# Fitting a helical minibinder to TsaE

The site on TsaE, a tRNA threonylcarbamoyladenosine biosynthesis protein from Verrucomicrobiota, mixes aromatic and aliphatic side chains with charges and exposed backbone. A binder has to cover the greasy parts without burying polar groups unpaired. All structures and binding outcomes here were computed, not measured.

Target sequence: MKLIQQWHAADSAATEQCGEEVARMLQGPMTIALLGEMGAGKTHWVKGFARALGYSGEVTSPTFALVQEYHGGRMPIFHFDLYRLQQAEEVLQLGWDDYCDQAGVMLVEWADLFPQLLPESRFVIKIEQENTGRKISLFQTTESSDPMS

Starting binder, 91 residues: GDEELWNRLMEDEEFRRLFEEYREAFRELMKRYREYVRAFDDPEEGAEALRDVKKAQKEFVEALYAVKEFLAERLSAREYLRALRLIEPRE

The two are predicted to dock like this:
């Protein structure tokens, strides 16, 4: 896991701008694990991210539906929240593999409950609440590296 | 409507007990998740914290299903769906 960039976001607008910056870094489909406690600003981050991809609709937290789809931008966004699921089979029953086969962005809250379903190459966004504002960190998983390769 | 349904549920002693267990399990899950977020950068501490998250998450799901079973036995299909929204954890 390699740290790529960090931001300090003083308010919600700055949190949204961080999402916009990450969206502009994308060159194609990507899985992004969203890490942060409830209330840390994940929805604001997603709003900025989706807006920068051209999505103009409403962004809300997933509900008992467990997945939301944002269409209309340059890539579709599939937003998952997995904390209510007990087994990986339940994630597969949501159509996880079909979503992975689409050319889009997978935004996954609580992704590390089912690490075996995650692609080796992915981003992680960590949002931590601070006394003033938030600290937002972008990590990228490192692919297996072999000194002989 | 929803207020009357909620008041009726909260007058039931068994529901109050199951709902409190569910809320306690949710609070524990959130506590372990915060610890995991803080430990994420440390491979050993992060892995240990994640195991604690998984244990708490299992207990949360079990408590959630106990509440759902209670509701399904006592409520009509329409009331059940409304009750599911009413028990959703709040931030």
């Amino acid at each position: 896991m390699k740290l790529i960039q960090q931001w300090h976001a003083a308010d919600s607008a700055a949190t949204e701008q961080c999402g916009e910056e990450v969206a502009r870094m994308l060159q194609g489909p990507m899985t992004i694990a969203l890490l942060g406690e409830m209330g840390a600003g994940k929805t604001h981050w997603v709003k900025g991210f989706a807006r920068a991809l051209g999505y103009s609709g409403e962004v809300t937290s997933p509900t008992f539906a467990l997945v939301q789809e944002y269409h209309g931008g340059r890539m579709p966004i599939f937003h998952f929240d997995l904390y209510r699921l007990q087994q990986a089979e339940e994630v597969l029953q949501l159509g996880w593999d079909d979503y992975c086969d689409q050319a889009g962005v997978m935004l996954v809250e609580w992704a590390d409950l089912f690490p075996q379903l995650l692609p080796e190459s992915r981003f992680v966004i960590k949002i931590e609440q601070e006394n003033t504002g938030r600290k937002i960190s972008l990590f990228q998983t490192t692919e297996s590296s072999d000194p002989m390769s | 409507g929803d207020e009357e349904l909620w008041n009726r549920l909260m007058e039931d002693e068994e529901f109050r007990r199951l709902f409190e267990e569910y809320r306690e399990a949710f609070r524990e899950l959130m506590k372990r998740y915060r610890e995991y977020v803080r430990a994420f950068d440390d491979p050993e501490e992060g892995a240990e914290a994640l195991r604690d998250v998984k244990k708490a998450q299992k207990e949360f799901v079990e408590a959630l299903y106990a509440v759902k079973e209670f509701l399904a036995e006592r409520l009509s299909a329409r009331e059940y769906l409304r009750a599911l929204r009413l028990i959703e954890p709040r931030e």

Each trial mutated the best design so far and was compared with it. Residues belong to the binder unless assigned to the target.

## Trial 1

Gln57 to His changed a helix 3 residue that hydrogen-bonded to the backbone of target Tyr83 and Leu85 and lay against target Tyr83 and Leu113. The predicted effect on binding was positive, and His57 was kept. It made the same contacts, so they do not explain the gain, though a ring may present its polar groups more rigidly.

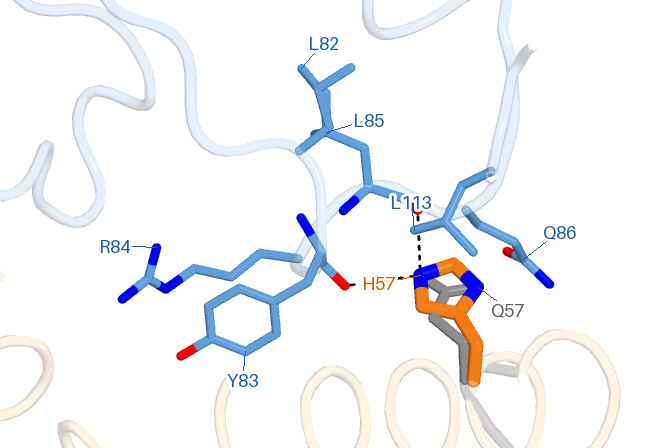
Gln57 to His near target Tyr83, Leu85 and Leu113, with the old side chain gray, the new one orange and target residues blue. Here and below, any dashes link polar atoms that lie close in one sampled model; the text goes by what most predictions agree on, which may be fewer bonds.

## Trial 2

The mutations were Phe26 to Val, Val37 to His, Asp41 to Trp and Val53 to Lys. Phe26 had covered target Met38 and Tyr83, and Val37 target Leu35, Gly36 and Lys126. Asp41 had paired with target Lys126, while Val53 grazed target Trp110 and Leu113.

This variant was predicted to bind far worse, with no reliable placement on the target. Lost aromatic packing, crowding or the missing salt bridge could each have contributed.

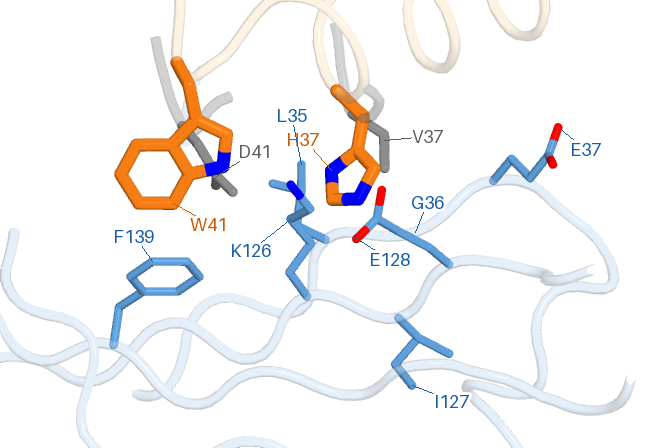
Val37 to His and Asp41 to Trp, overlaid on the earlier pose near target Leu35, Gly36 and Lys126.

## Trial 3

Phe40 to Trp enlarged a helix 2 ring resting on target Leu35, Val124, Lys126 and Phe139. Predicted binding held steady, and Phe40 stayed. The indole added target Met1 and a hydrogen bond to target Asp112. Possibly offsetting this, Tyr33 lost its bond to the target's Gly36 backbone and Leu50 left target Asp112.

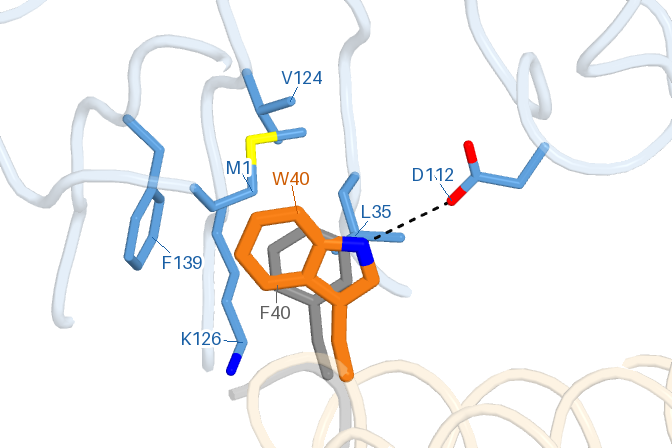
Phe40 to Trp among target Met1, Leu35, Asp112, Val124 and Phe139.

## Trial 4

Glu91 to Gln neutralized the C-terminal side chain, which had touched target Met38. The computed verdict was no change, and the mutation was set aside. Gln91 found no lasting partner, suggesting that the old contact had mattered little.

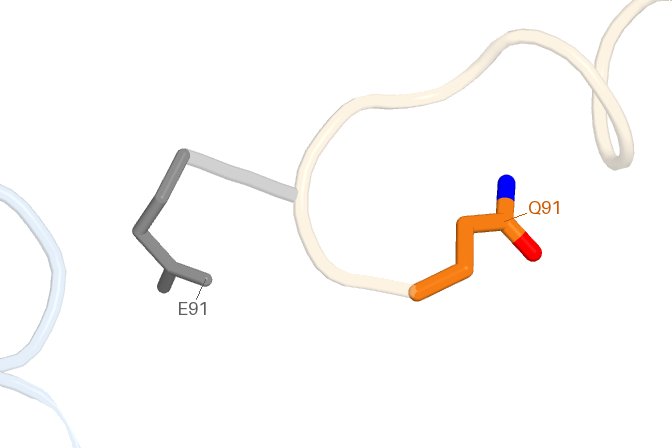
Glu91 to Gln, with the old binder overlaid on the new pose and no target residue close enough to draw.

## Trial 5

Arg34 to Lys, Phe40 to Trp, Glu59 to Lys and Ser76 to Thr came together. Arg34 had formed a salt bridge with target Glu37, Phe40 sat on the patch around target Val124, and the others made no steady contact.

The set appeared neutral in the prediction and was not kept. Lys34 touched target Glu37 without the bridge. Trp40 again bonded to target Asp112, perhaps balancing contacts lost by Tyr33, Leu50 and Lys54.

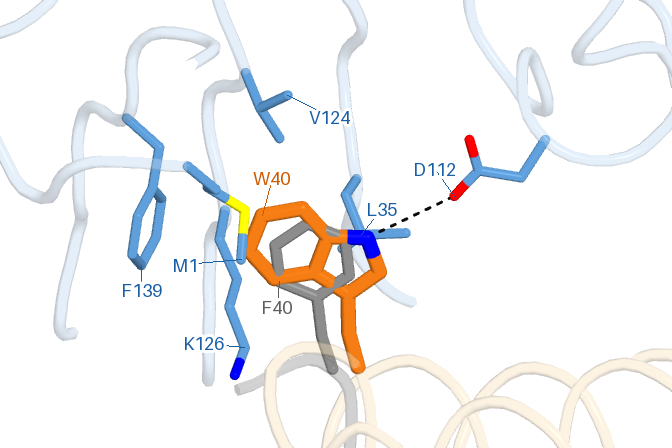
Phe40 to Trp near target Leu35, Asp112, Val124 and Phe139.

## Trial 6

Asp41 to Glu lengthened the loop residue paired with target Lys126, and Leu50 to Trp enlarged a helix 3 residue against target Asp112. The predicted effect was positive, and both were carried forward.

Glu41 kept the salt bridge and reached target Phe139, although it approached the like charge of target Glu128. Trp50 spread onto target Leu113, which Lys54 left. Greater reach may have helped, but neither mutation was tested alone.

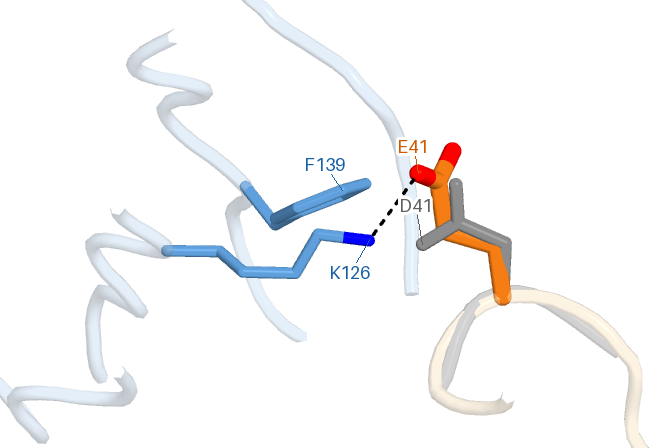
Asp41 to Glu beside target Lys126 and Phe139.

## Trial 7

This trial combined Arg34 to Lys, Phe40 to Trp, Pro89 to Glu and Glu91 to Gln. Arg34 had paired with target Glu37, Phe40 covered the target's Val124 patch, and Pro89 brushed target Tyr83. Glu91 touched target Met38 and bonded to the target's Gly39 backbone.

The variant was predicted to bind better and became the best design so far. Lys34 retained the bridge, Trp40 kept the patch, and Glu89 had no steady partner. Gln91 hydrogen-bonded to target Tyr83, which Met30 now also touched. Three of these mutations had appeared in neutral trials, so the gain may have come from Glu89, the combination or the changed background.

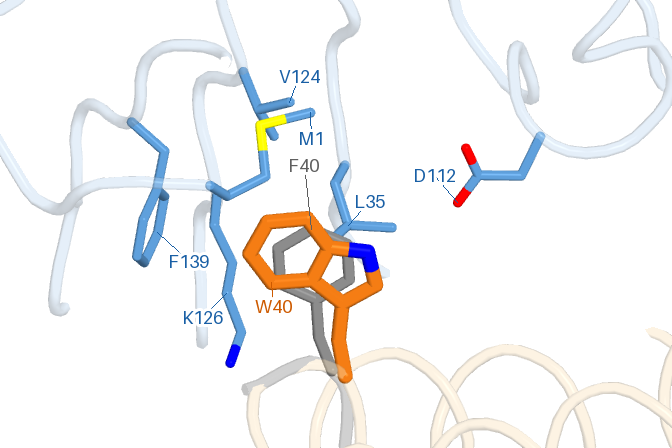
Phe40 to Trp against target Met1, Leu35, Val124 and Phe139.

## Trial 8

Leu29 to Arg put a charge where helix 2 rested on target Trp110. Predicted binding deteriorated sharply, and Leu29 stayed.

Arg29 still touched that ring and bonded to the target's Tyr83 backbone, but His57 lost its own bond there. Leu64 also left target Arg84, and Tyr65 lost its bond to target Glu90. The arginine probably competed with His57 while bringing charge into a hydrophobic spot.

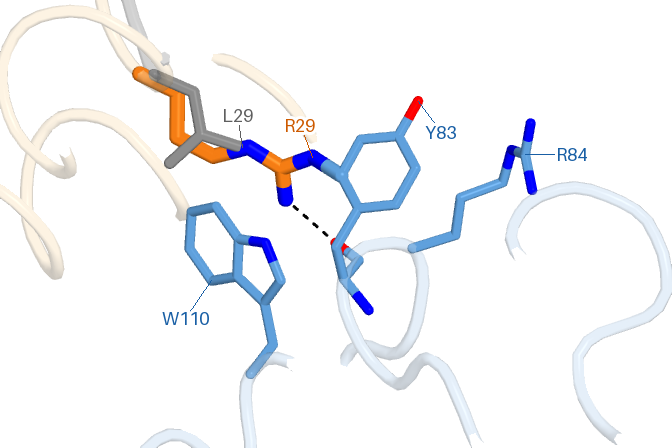
Leu29 to Arg near target Tyr83, Arg84 and Trp110.

## Trial 9

Tyr33 to Arg replaced a ring lying on target Leu35 and Trp110, while Arg38 to Leu changed a residue skimming target Lys126 and Glu128. The computed verdict was severe impairment, with no trustworthy pose, and both were dropped. Exchanging aromatic packing for charge was a plausible cause, though Leu38 may have contributed.

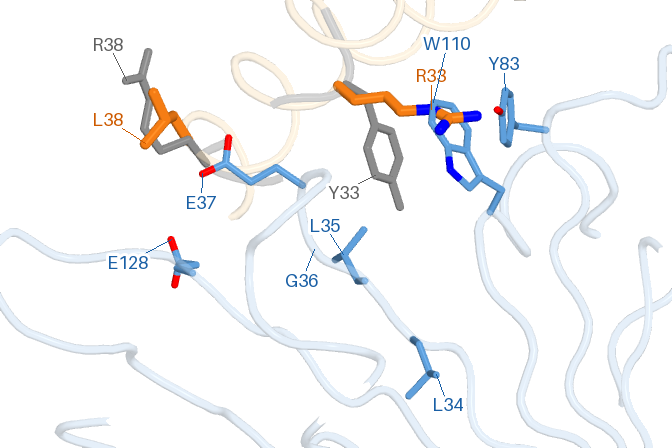
Tyr33 to Arg and Arg38 to Leu, overlaid on the earlier pose near target Leu35, Trp110 and Glu128.

## Trial 10

Lys34 to Arg altered the partner of target Glu37. Tyr36 to Gly removed a side chain that touched target Leu35 and hydrogen-bonded to target Asp112. The pair appeared to compromise predicted binding and was discarded.

Arg34 made no salt bridge, and Gly36 made no steady contact. New hydrogen bonds from Tyr33, Arg38 and Trp40 did not compensate. Earlier best designs had carried Arg34, so suspicion fell on the glycine, which also tends to weaken helices.

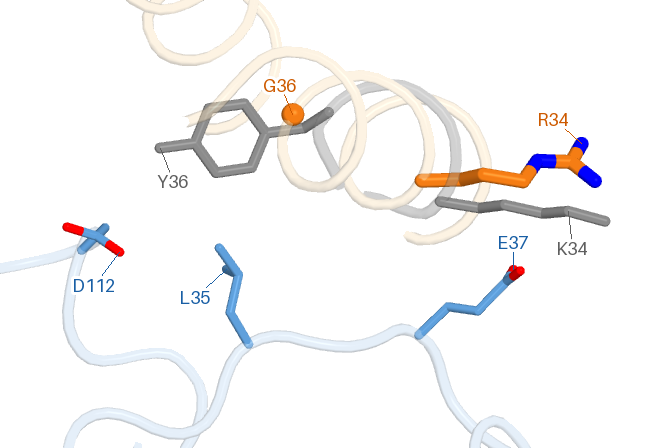
Lys34 to Arg and Tyr36 to Gly near target Leu35, Glu37 and Asp112.

## Trial 11

Tyr33 to Arg, at the contact with target Leu35 and Trp110, was paired with Val61 to Ile, beside target Gln86. The predicted effect was negative, and neither was kept.

Ile61 added target Arg84. Arg33 kept target Trp110 and bonded to the target's Gly36 backbone, but lost target Leu35 and approached the positive target Lys42. Poorer packing and repulsion would fit both Arg33 trials, although neither isolated it.

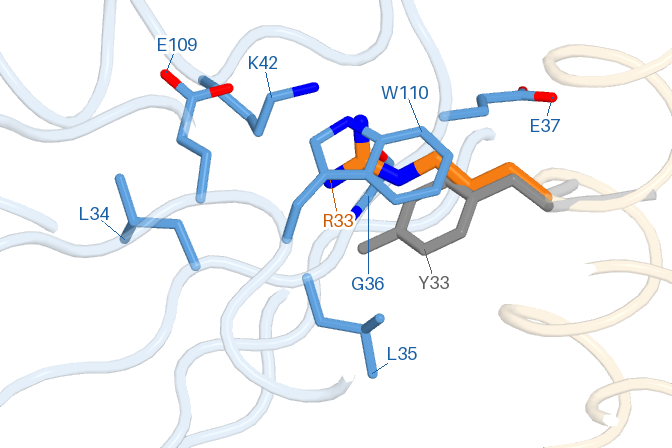
Tyr33 to Arg near target Leu35, Gly36, Lys42 and Trp110.

## Trial 12

Val37 to Gln and Val61 to Gln made two small hydrophobic residues longer and polar. Val37 had nestled against target Leu35, Gly36 and Lys126, its backbone bonding to that lysine, and Val61 touched target Gln86.

The variant was predicted to bind far worse, had no dependable pose and was dropped. Together with trial 2, this hinted that position 37 had little spare room.

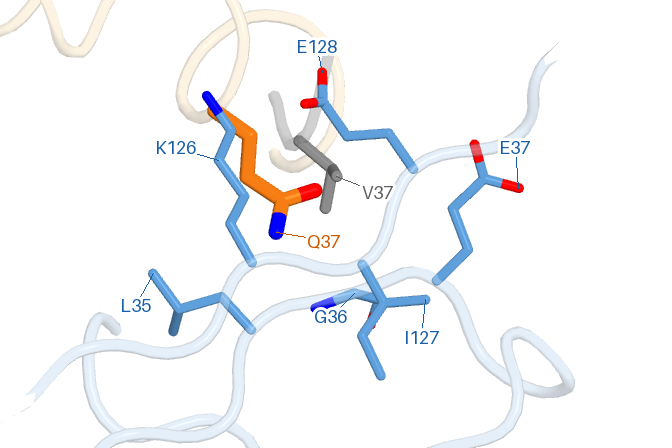
Val37 to Gln near target Leu35, Gly36 and Lys126.

## Trial 13

Gln91 to Ile removed the amide that hydrogen-bonded to target Tyr83. Predicted binding held steady, and Gln91 remained. Ile91 made no lasting contact and Glu88 slipped off target Thr63, so the terminal bond seemed dispensable.

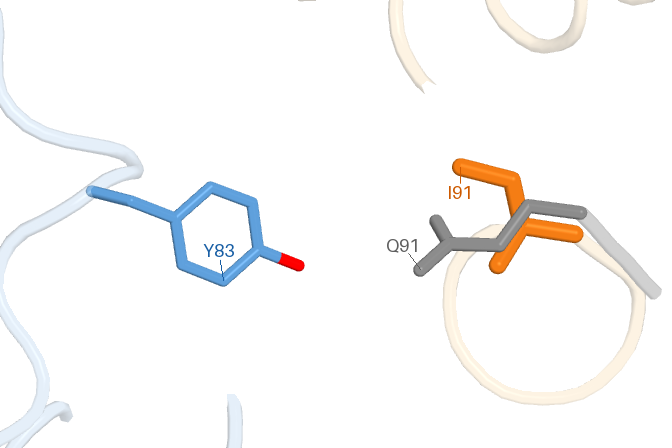
Gln91 to Ile beside target Tyr83.

## Trial 14

Trp50 to Leu shrank the residue covering target Asp112 and Leu113, and Glu59 to Arg reversed a charge with no steady target partner. The computed verdict was no change, and the pair was not adopted.

Leu50 only grazed target Asp112, and Arg59 stayed unengaged. His57 gained packing on target Tyr83, while Glu88 lost its bond to the target's Phe64 backbone. The large ring at 50 was apparently unnecessary in this background.

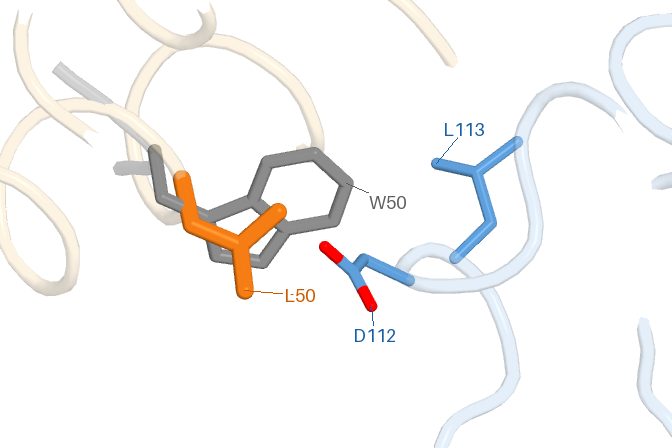
Trp50 to Leu near target Asp112 and Leu113.

## Trial 15

Tyr36 to Leu replaced the phenol that touched target Leu35 and bonded to target Asp112. It appeared to compromise predicted binding severely, so Tyr36 stayed.

Leu36 made no steady contact. Trp40 and Trp50 picked up bonds to target Asp112, but Trp50 left target Leu113 and Lys34 lost its salt bridge. Since leucine suits helices, the likely cause was losing tyrosine's reach and hydroxyl, which glycine had also lacked.

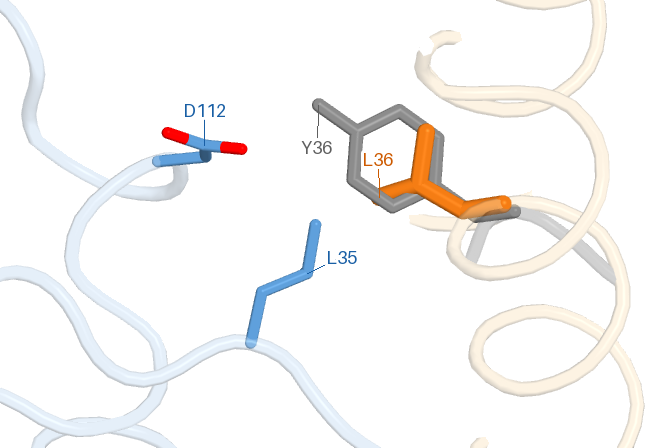
Tyr36 to Leu near target Leu35 and Asp112.

## Trial 16

His57 to Phe changed the residue bonded to the backbone of target Tyr83 and Leu85, and Phe60 to Trp enlarged a ring on target Tyr83. The predicted effect was strongly negative, and both were dropped.

Both new rings touched target Tyr83, but Phe57 could not make the hydrogen bonds that Gln and His had shared. Met30 and Leu64 lost contacts, and Tyr65 switched from target Glu90 to Gln86. Unpaired backbone was a likely cost, though Trp60 may also have crowded the site.

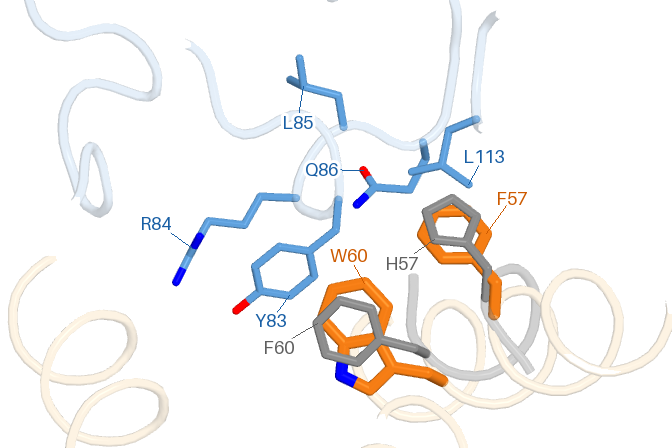
His57 to Phe and Phe60 to Trp near target Tyr83, Leu85 and Leu113.

## Trial 17

Ala72 to Lys added charge at a helix 3 position without steady target contact. The variant was predicted to bind no differently and was not kept. Lys72 also found no partner, probably lying outside the interface.

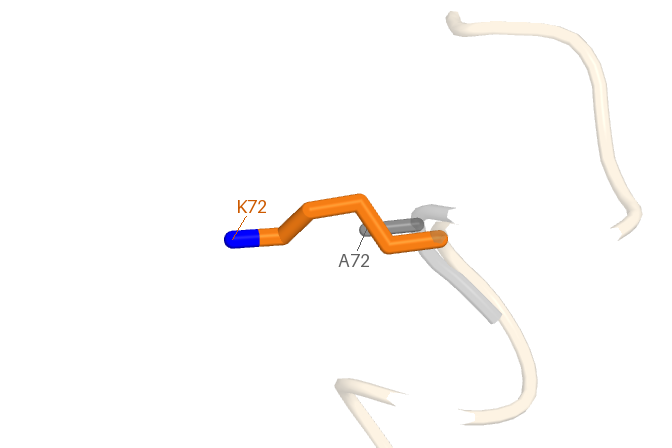
Ala72 to Lys, with no target residue close enough to draw.

## Trial 18

Val37 to Asn made the contact with target Leu35, Gly36 and Lys126 polar. Glu88 to Lys reversed a helix 4 charge that paired with target Arg84, touched target Thr63 and Phe64, and bonded to the latter's backbone.

Predicted binding deteriorated sharply, no convincing pose emerged, and both were dropped. Repulsion from target Arg84, a poorly accommodated amide, or both could have been responsible.

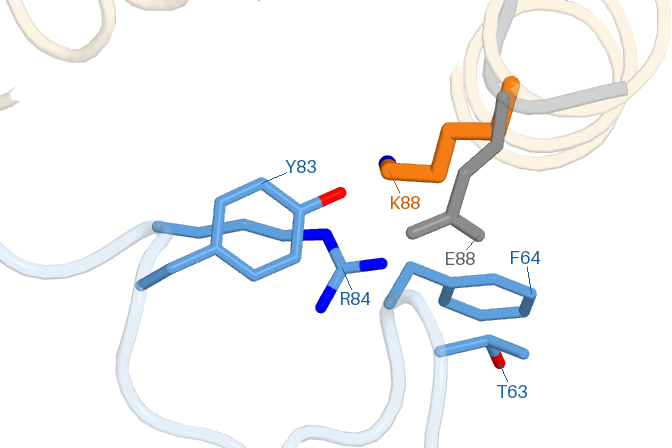
Glu88 to Lys, overlaid on the earlier pose near target Thr63, Phe64 and Arg84.

## Trial 19

Tyr33 to Val, Trp40 to Phe, Glu41 to Asp and Glu88 to Asp each shrank a side chain. The originals had met, respectively, the target's Leu35 and Trp110, its Val124 patch, its Lys126, and its Thr63, Phe64 and Arg84. The computed verdict was severe impairment, and none was kept.

Val33 lost target Leu35, and Asp88 retained only its salt bridge. Met30 left target Tyr83, and Lys34 lost its bridge. Phe40 and Asp41 held their main contacts and had served in earlier designs, making positions 33 and 88 the likelier causes.

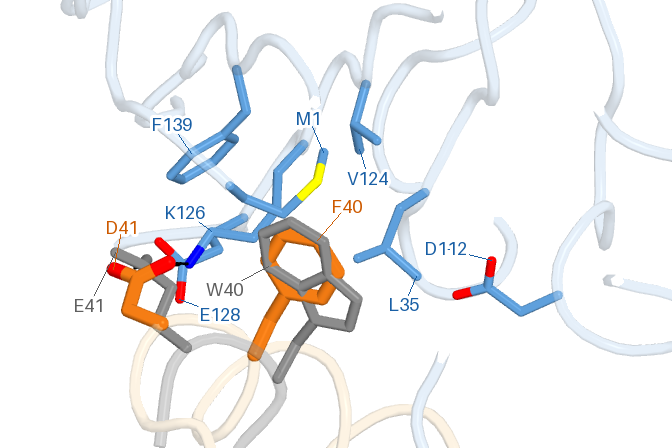
Trp40 to Phe and Glu41 to Asp near target Val124, Lys126 and Phe139.

## The resulting design

The best design overall came from trial 7: GDEELWNRLMEDEEFRRLFEEYREAFRELMKRYKEYVRAWEDPEEGAEAWRDVKKAHKEFVEALYAVKEFLAERLSAREYLRALRLIEERQ

It carried Arg34 to Lys, Phe40 to Trp, Asp41 to Glu, Leu50 to Trp, Gln57 to His, Pro89 to Glu and Glu91 to Gln. It was predicted to bind far better than the start, with a confidently modelled interface.

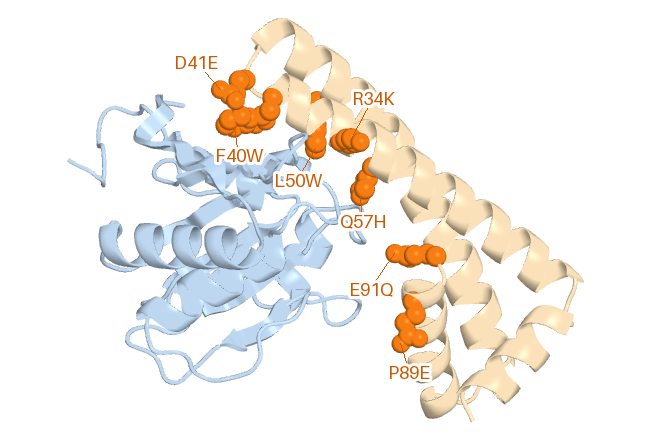
The final complex, with the target pale blue, the binder pale orange and the changed side chains as orange spheres.

## What this target wants

The predictions favored a hydrophobic face on helix 2: Leu29, Met30 and Tyr33 on target Trp110, a compact Val37 near target Gly36, and Phe or Trp at 40 over target Val124 and Phe139. Phe26 and Phe60 covered target Tyr83, though neither was varied alone.

The clearest polar preferences were Tyr36 for target Asp112 and a hydrogen-bonding residue at 57, preferably His, for the backbone of target Tyr83 and Leu85. Combined mutations also suggested keeping an acid at 41 for target Lys126 and Glu88 for target Arg84 and Phe64. Positions 50, 59, 72 and 91 appeared tolerant.

The predictions argued against Arg at 29 and Leu at 36. With less certainty, since other mutations accompanied them, they also disfavored Arg or Val at 33, Gly at 36, polar residues at 37, Phe at 57, and a shortened or reversed charge at 88.